User: My target is a histidine phosphatase family protein from Amycolatopsis. What site does my nanobody face?

Target sequence: MDAPRRLIVVRHAKSDWTDDLPDHDRPLAPRGLRAAPKLGRWLVDAGYVPELVFCSTARRTRETWQHVAGELPAAPPVTFDEDLYGADVPELLNAASRTPPEVTAVALVAHEPGVSDLTLHLAGHGDDTRAVQVKFPTGAAAVLETTDPWDALAAAKLVAFFRPREA

Starting nanobody: QLQLVESGGGLVQAGGSLRLSCTASGSTSKMGWFRQGPGKEREFVASIGRSGRNKYYADSVKGRFTISRDNAKNTLYLQMNSLKSEDTAVYYCAAREAGSESRDFDHWGKGTRVTVSS

Structure prediction before any mutation:
């Protein structure tokens, strides 16, 4: 039997709304800066550290992952992909499909609604995904497990959903 | 609010070509083309990611239509070749505004009519 593959779907942490900046360049808010390291510590404690990361080019996603990665024992390689900025399910799946087959854990760092939609697309709309159906908060991460190959992801099990609201 | 303005529609003989354009008044993430033929529901034609690298097509247009975008001009294109009478429709530009959290394309143009005569 093939070892399971883990897909970690991350929504960027809370961003700051500055009127003069383009949306792509909005930084994290102070609340977001406090939340992002919590995800990093949780990934270590729960055993979900990714081997490879695809991250949207938006400043808020880049800053989120920077602060998450600062808590990891070693920072995994990151690819910054402008197609993940505002991505929906097809773009998110396309990014994951570029994962080498020997990699067993990959993270996508992206935006709503794509992070919710991808999670529910793979894991379904049952009782086990009800929290995602209600809200995928900023700074949260869904951990999905599957035996599907990266280039044909169709179904996965939601095995964890981290939310940083206890700040 | 983001505005989308289509142009380039018209009457063309079967086998001919047209190029549609759509200019956005602001920054967008994904963009796409949809069409609605007489008495039919609006259907997906093609979409393109922000960089222009990831392109998706309905089966009915693969190999004949090419979607592209020029982000410096905030403009989306659809090159339509080998047109068939089945391609007769109003073509709509669709976009998701940059930073939007909408699940769908959240802005639509008013459409441009393409008529393919035999």

Model: A largely acidic surface of helices and loops. The target's Glu82, Asp83, Asp88, Glu91 and Asp117 supply negative charge, Tyr85, Pro90 and Pro113 offer packing surfaces, and Arg11 adds a positive charge. Numbering is sequential along each chain, not an antibody scheme. All structures, gains, losses and neutral effects here are computational estimates, not measurements.

User: Would a nanobody with glutamate in place of Arg50 be preferred over the starting sequence?

Model: No, the original is predicted to bind better and remains the parent sequence. Its Arg50 forms a salt bridge with target Glu82, rests against Tyr85 and hydrogen-bonds through its backbone to Asp83. The mutant cannot be placed reliably, but a negative charge beside two target acids probably causes repulsion.

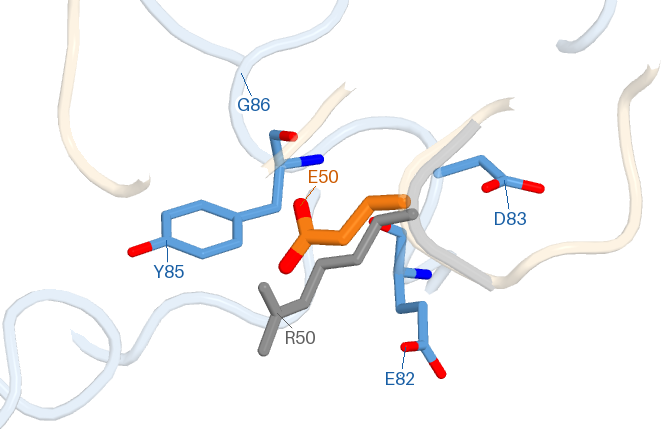
Glutamate in place of Arg50, overlaid on the parent's pose, with the old side chain gray, the new one orange and target Glu82, Asp83, Tyr85 and Gly86 blue. The close-ups each come from a single predicted structure, whose polar contacts are dashed; the text counts only contacts that most of the models share.

User: Does asparagine in place of Gly49 hurt binding?

Model: No, it is predicted to help, and this mutant becomes the parent sequence. Glycine hardly reaches target Asp83 and Glu91, whereas asparagine hydrogen-bonds to the first and packs against the second. Binder Asn54 also gains a hydrogen bond to target Glu91. These gains apparently outweigh losing binder Arg50's contacts with target Glu82 and binder Ser51's backbone bond to target Asp83.

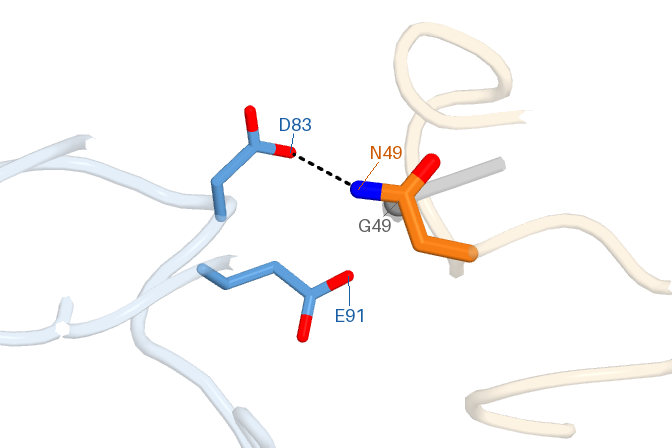
Asparagine in place of Gly49, with target Asp83 and Glu91.

User: How does phenylalanine in place of Ser51, together with tryptophan in place of Tyr56, look for binding?

Model: Very poor; predicted binding deteriorates sharply. In the parent sequence, Ser51 hydrogen-bonds to target Asp83 and Tyr56 lies against target Pro90. The mutant has no dependable pose. The larger rings may not fit, though neither substitution can be blamed alone.

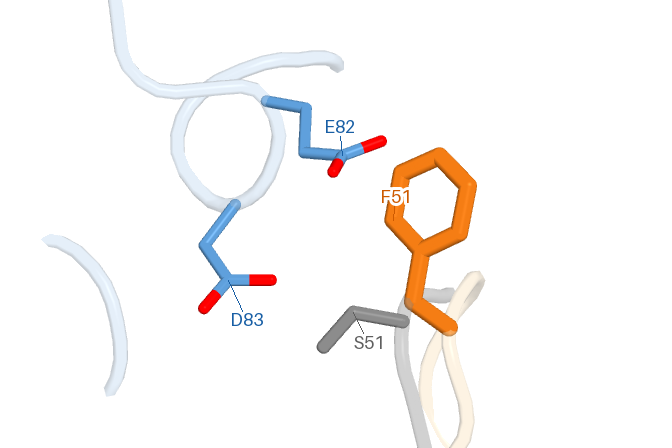
Phenylalanine in place of Ser51, with target Glu82 and Asp83.

User: Pick the word for binding with tyrosine in place of Arg96: stronger or weaker?

Model: Much weaker, by prediction. Arginine forms a salt bridge with target Asp88 and a hydrogen bond to the backbone of target Gly86. Where the mutant would sit is uncertain, but neutral tyrosine cannot preserve the charge pair, which may explain the drop.

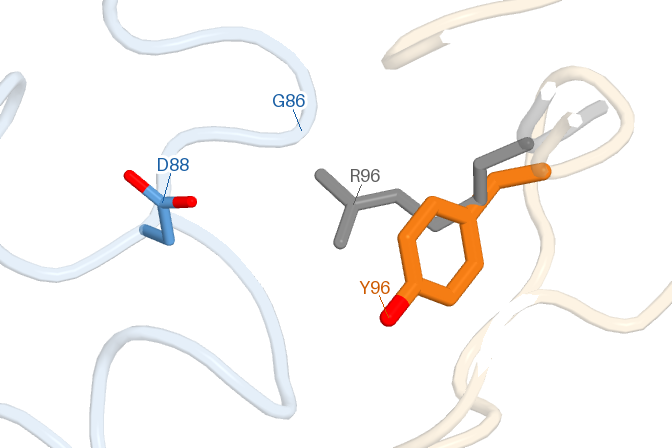
Tyrosine in place of Arg96, with target Gly86 and Asp88.

User: Is binding better with tyrosine in place of Arg50, or not?

Model: Not better; it is computed to be about the same, so arginine stays. Arginine now packs only against target Tyr85, while tyrosine also reaches Glu82. Elsewhere, gains include a salt bridge from binder Arg53 to target Asp81, while binder Asn49 loses its packing on target Glu91. The added contacts bring no clear benefit.

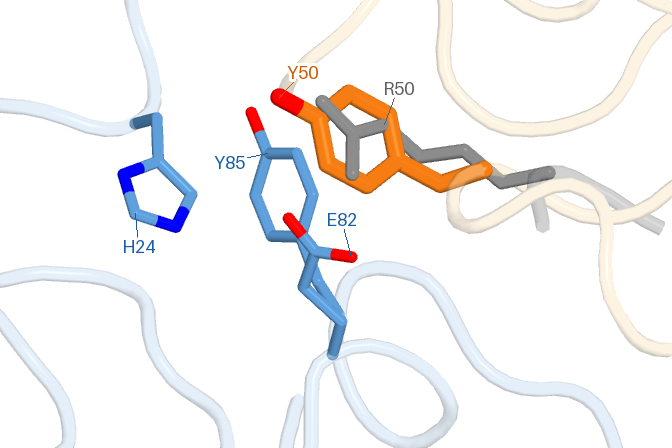
Tyrosine in place of Arg50, with target His24, Glu82 and Tyr85.

User: Would the mutant with arginine in place of Asn54 be preferred over the parent sequence?

Model: No; neither is predicted to bind better, and asparagine stays. A hydrogen bond to target Glu91 gives way to packing against Pro90 and Glu91, seemingly an even trade. Despite the nearby acid, the new arginine forms no salt bridge.

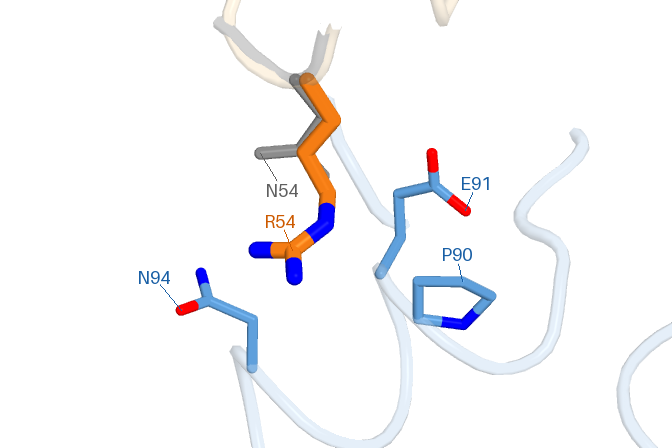
Arginine in place of Asn54, with target Pro90, Glu91 and Asn94.

User: Does isoleucine in place of Arg50 hurt binding?

Model: No, modelled binding is essentially unchanged, and the parent sequence stands. Isoleucine keeps the packing on target Tyr85 and adds Glu82, while binder Arg53 gains a salt bridge to target Asp81. Position 50 appears not to need a positive charge.

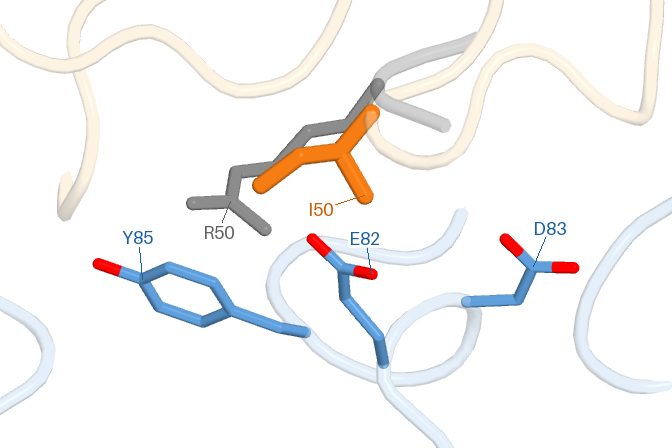
Isoleucine in place of Arg50, with target Glu82, Asp83 and Tyr85.

User: How does aspartate in place of Glu101 look?

Model: Poor; binding is expected to deteriorate. Both acids form a salt bridge with target Arg11 and pack against Glu112, and the mutant even adds packing elsewhere, so the contacts do not explain the loss. Perhaps the shorter side chain pairs with less favorable geometry.

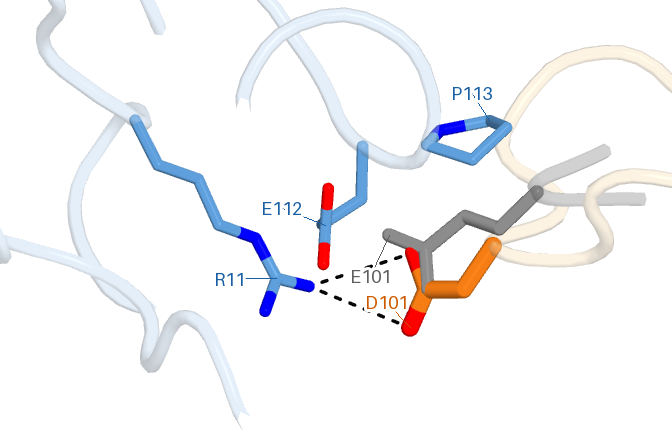
Aspartate in place of Glu101, with target Arg11, Glu112 and Pro113.

User: Stronger or weaker with phenylalanine in place of Asn54?

Model: Far stronger in the prediction, making this the new parent sequence. Where asparagine hydrogen-bonds to target Glu91, the ring spreads across Asp83, Glu91 and Asn94. Binder Tyr56 picks up a hydrogen bond to target Glu91, although binder Asn49 stops packing there. A broad, rigid ring may cover this polar patch better than asparagine or flexible arginine.

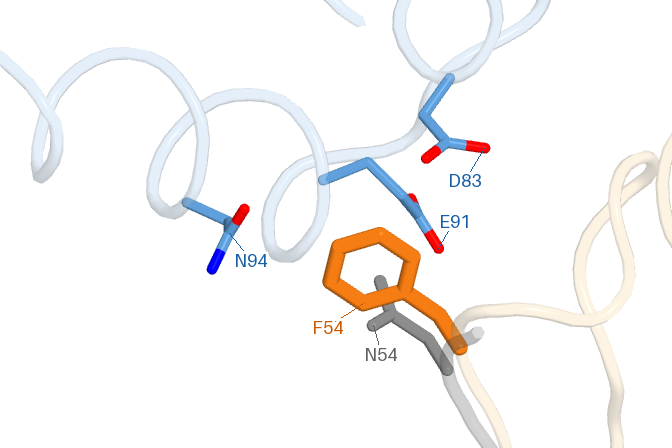
Phenylalanine in place of Asn54, with target Asp83, Glu91 and Asn94.

User: Is binding better with threonine in place of Ser51 and proline in place of Ala98, or not?

Model: Better, yes, as modelled, and both join the parent sequence. Threonine keeps serine's packing on target Glu82 and hydrogen bond to Asp83, and adds packing on Asp83. Proline, like alanine, only grazes target Asp23 and Tyr85, but may stiffen its loop. Binder Arg50 gains a salt bridge to target Glu82 and a hydrogen bond to its backbone, while binder Arg96 loses its bond to target Gly86. The credit cannot be divided between the substitutions.

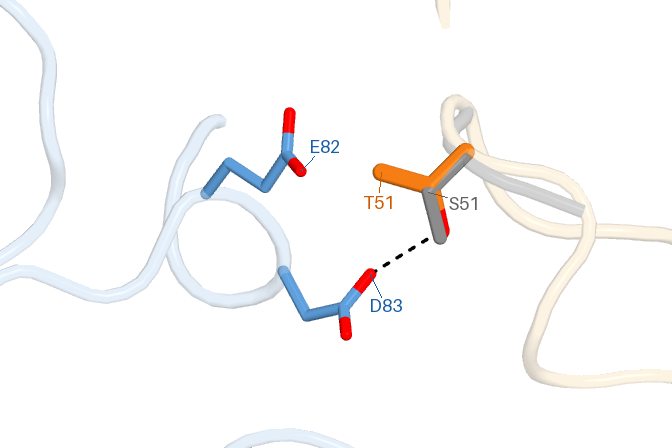
Threonine in place of Ser51, with target Glu82 and Asp83.

User: Would proline in place of Ser102 be preferred for engaging the target?

Model: No, the parent sequence is predicted to bind far better. Either residue merely brushes target Pro113, so contacts offer no explanation. Proline restricts the backbone and removes its amide hydrogen, which might distort the loop carrying binder Glu101 and Arg103.

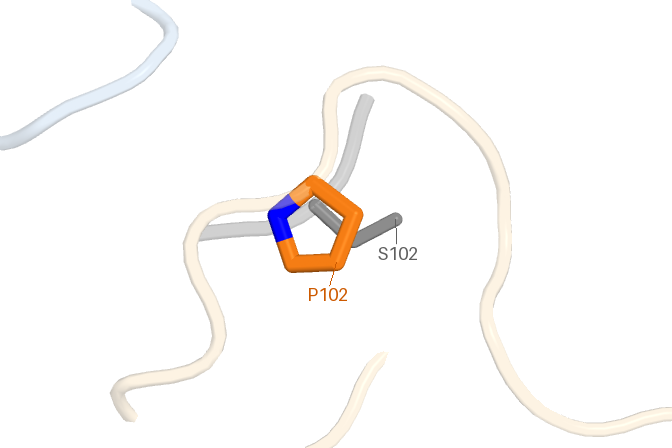
Proline in place of Ser102, with no target residue near enough to draw.

User: Does leucine in place of Pro98 hurt binding?

Model: Yes, it hurts predicted binding. Leucine packs against target Tyr85, which proline scarcely reaches, and contacts return between binder Asn49 and target Glu91 and between binder Arg96 and target Gly86. However, binder Gly99 loses its backbone hydrogen bond to target Asp23, suggesting a loop shift that costs more than it gains.

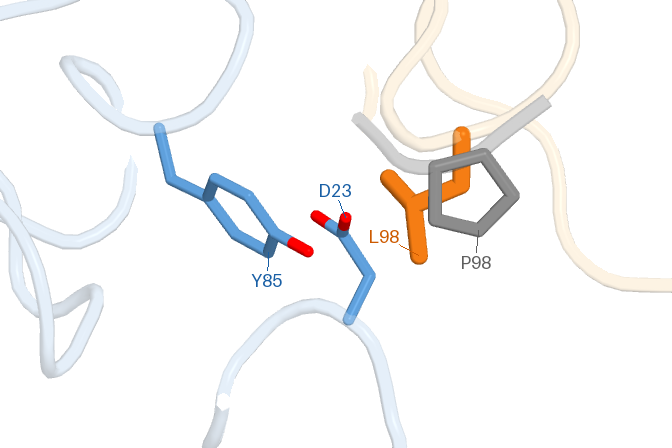
Leucine in place of Pro98, with target Asp23 and Tyr85.

User: How does asparagine in place of Arg50 look?

Model: Unremarkable, with computed binding about unchanged, so arginine remains. Asparagine keeps the hydrogen bond to target Glu82's backbone but gives up the salt bridge and the packing on target Tyr85. Those two contacts seem dispensable.

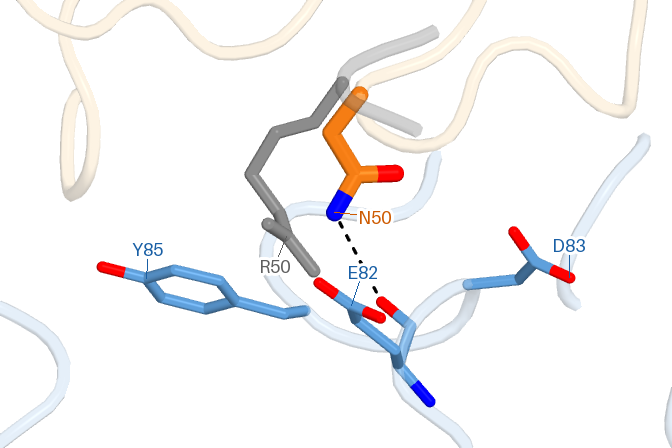
Asparagine in place of Arg50, with target Glu82, Asp83 and Tyr85.

User: Stronger or weaker with methionine in place of Arg103?

Model: Weaker, by prediction. Methionine retains the packing against target Pro113 but loses the salt bridge to Asp117. Here the charge does appear to matter.

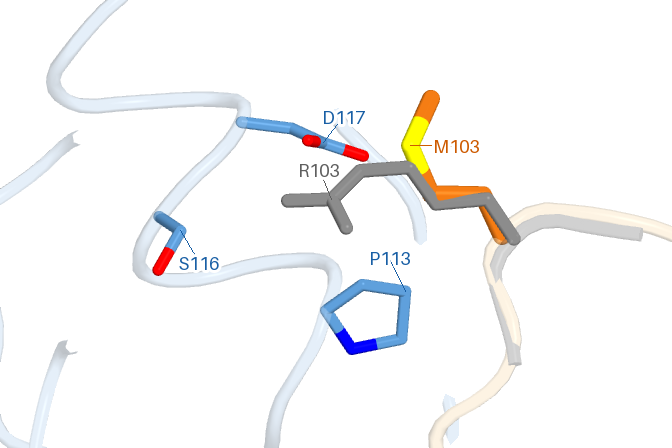
Methionine in place of Arg103, with target Pro113, Ser116 and Asp117.

User: Is binding better with serine in place of Thr51 and tyrosine in place of Phe54, or not?

Model: No, it is predicted to be worse. Serine keeps the hydrogen bond to target Asp83 but loses threonine's packing on Glu82 and Asp83, and binder Arg50 loses its bond to target Glu82's backbone. Tyrosine covers the same residues as phenylalanine. Lost packing is a plausible cause, though the added hydroxyl could also contribute.

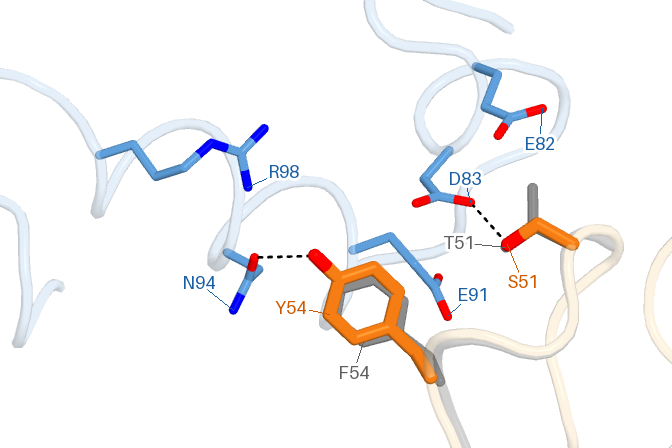
Serine in place of Thr51 and tyrosine in place of Phe54, with target Glu82, Asp83, Glu91, Asn94 and Arg98.

User: Which design ranks highest overall?

Model: The one carrying Asn49, Thr51, Phe54 and Pro98. Its interface is confidently modelled, and it is predicted to bind far better than the start.

Its sequence: QLQLVESGGGLVQAGGSLRLSCTASGSTSKMGWFRQGPGKEREFVASINRTGRFKYYADSVKGRFTISRDNAKNTLYLQMNSLKSEDTAVYYCAAREPGSESRDFDHWGKGTRVTVSS

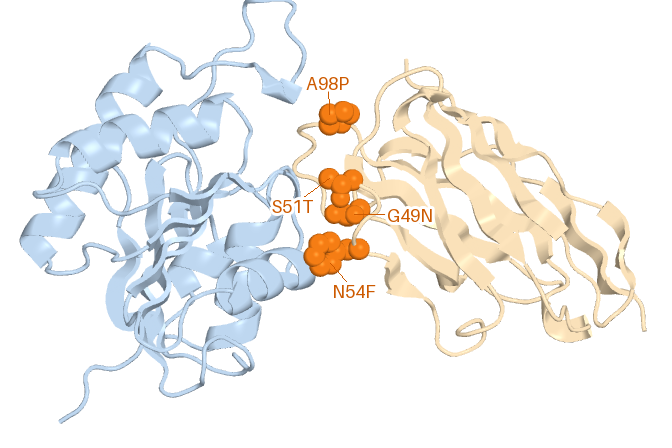
The final complex, with the target pale blue, the binder pale orange and side chains that differ from the start as orange spheres.

User: What does this target want from a binder?

Model: The predictions favor close packing and hydrogen bonding around target Asp83 and Glu91, above all from phenylalanine at binder position 54, and also from asparagine at 49. Thr51 and Pro98 are favored as a pair, and binder Tyr56 contacts both target Pro90 and Glu91. The predictions also favor matched charges: binder Arg96 with target Asp88, binder Arg103 with target Asp117, and binder Glu101, in preference to aspartate, with target Arg11.

Binder position 50 accepts arginine, tyrosine, isoleucine or asparagine, but glutamate is disfavored. Elsewhere on the binder, the predictions argue against proline at 102, leucine at 98, tyrosine at 96, methionine at 103, and enlarging 51 and 56 together.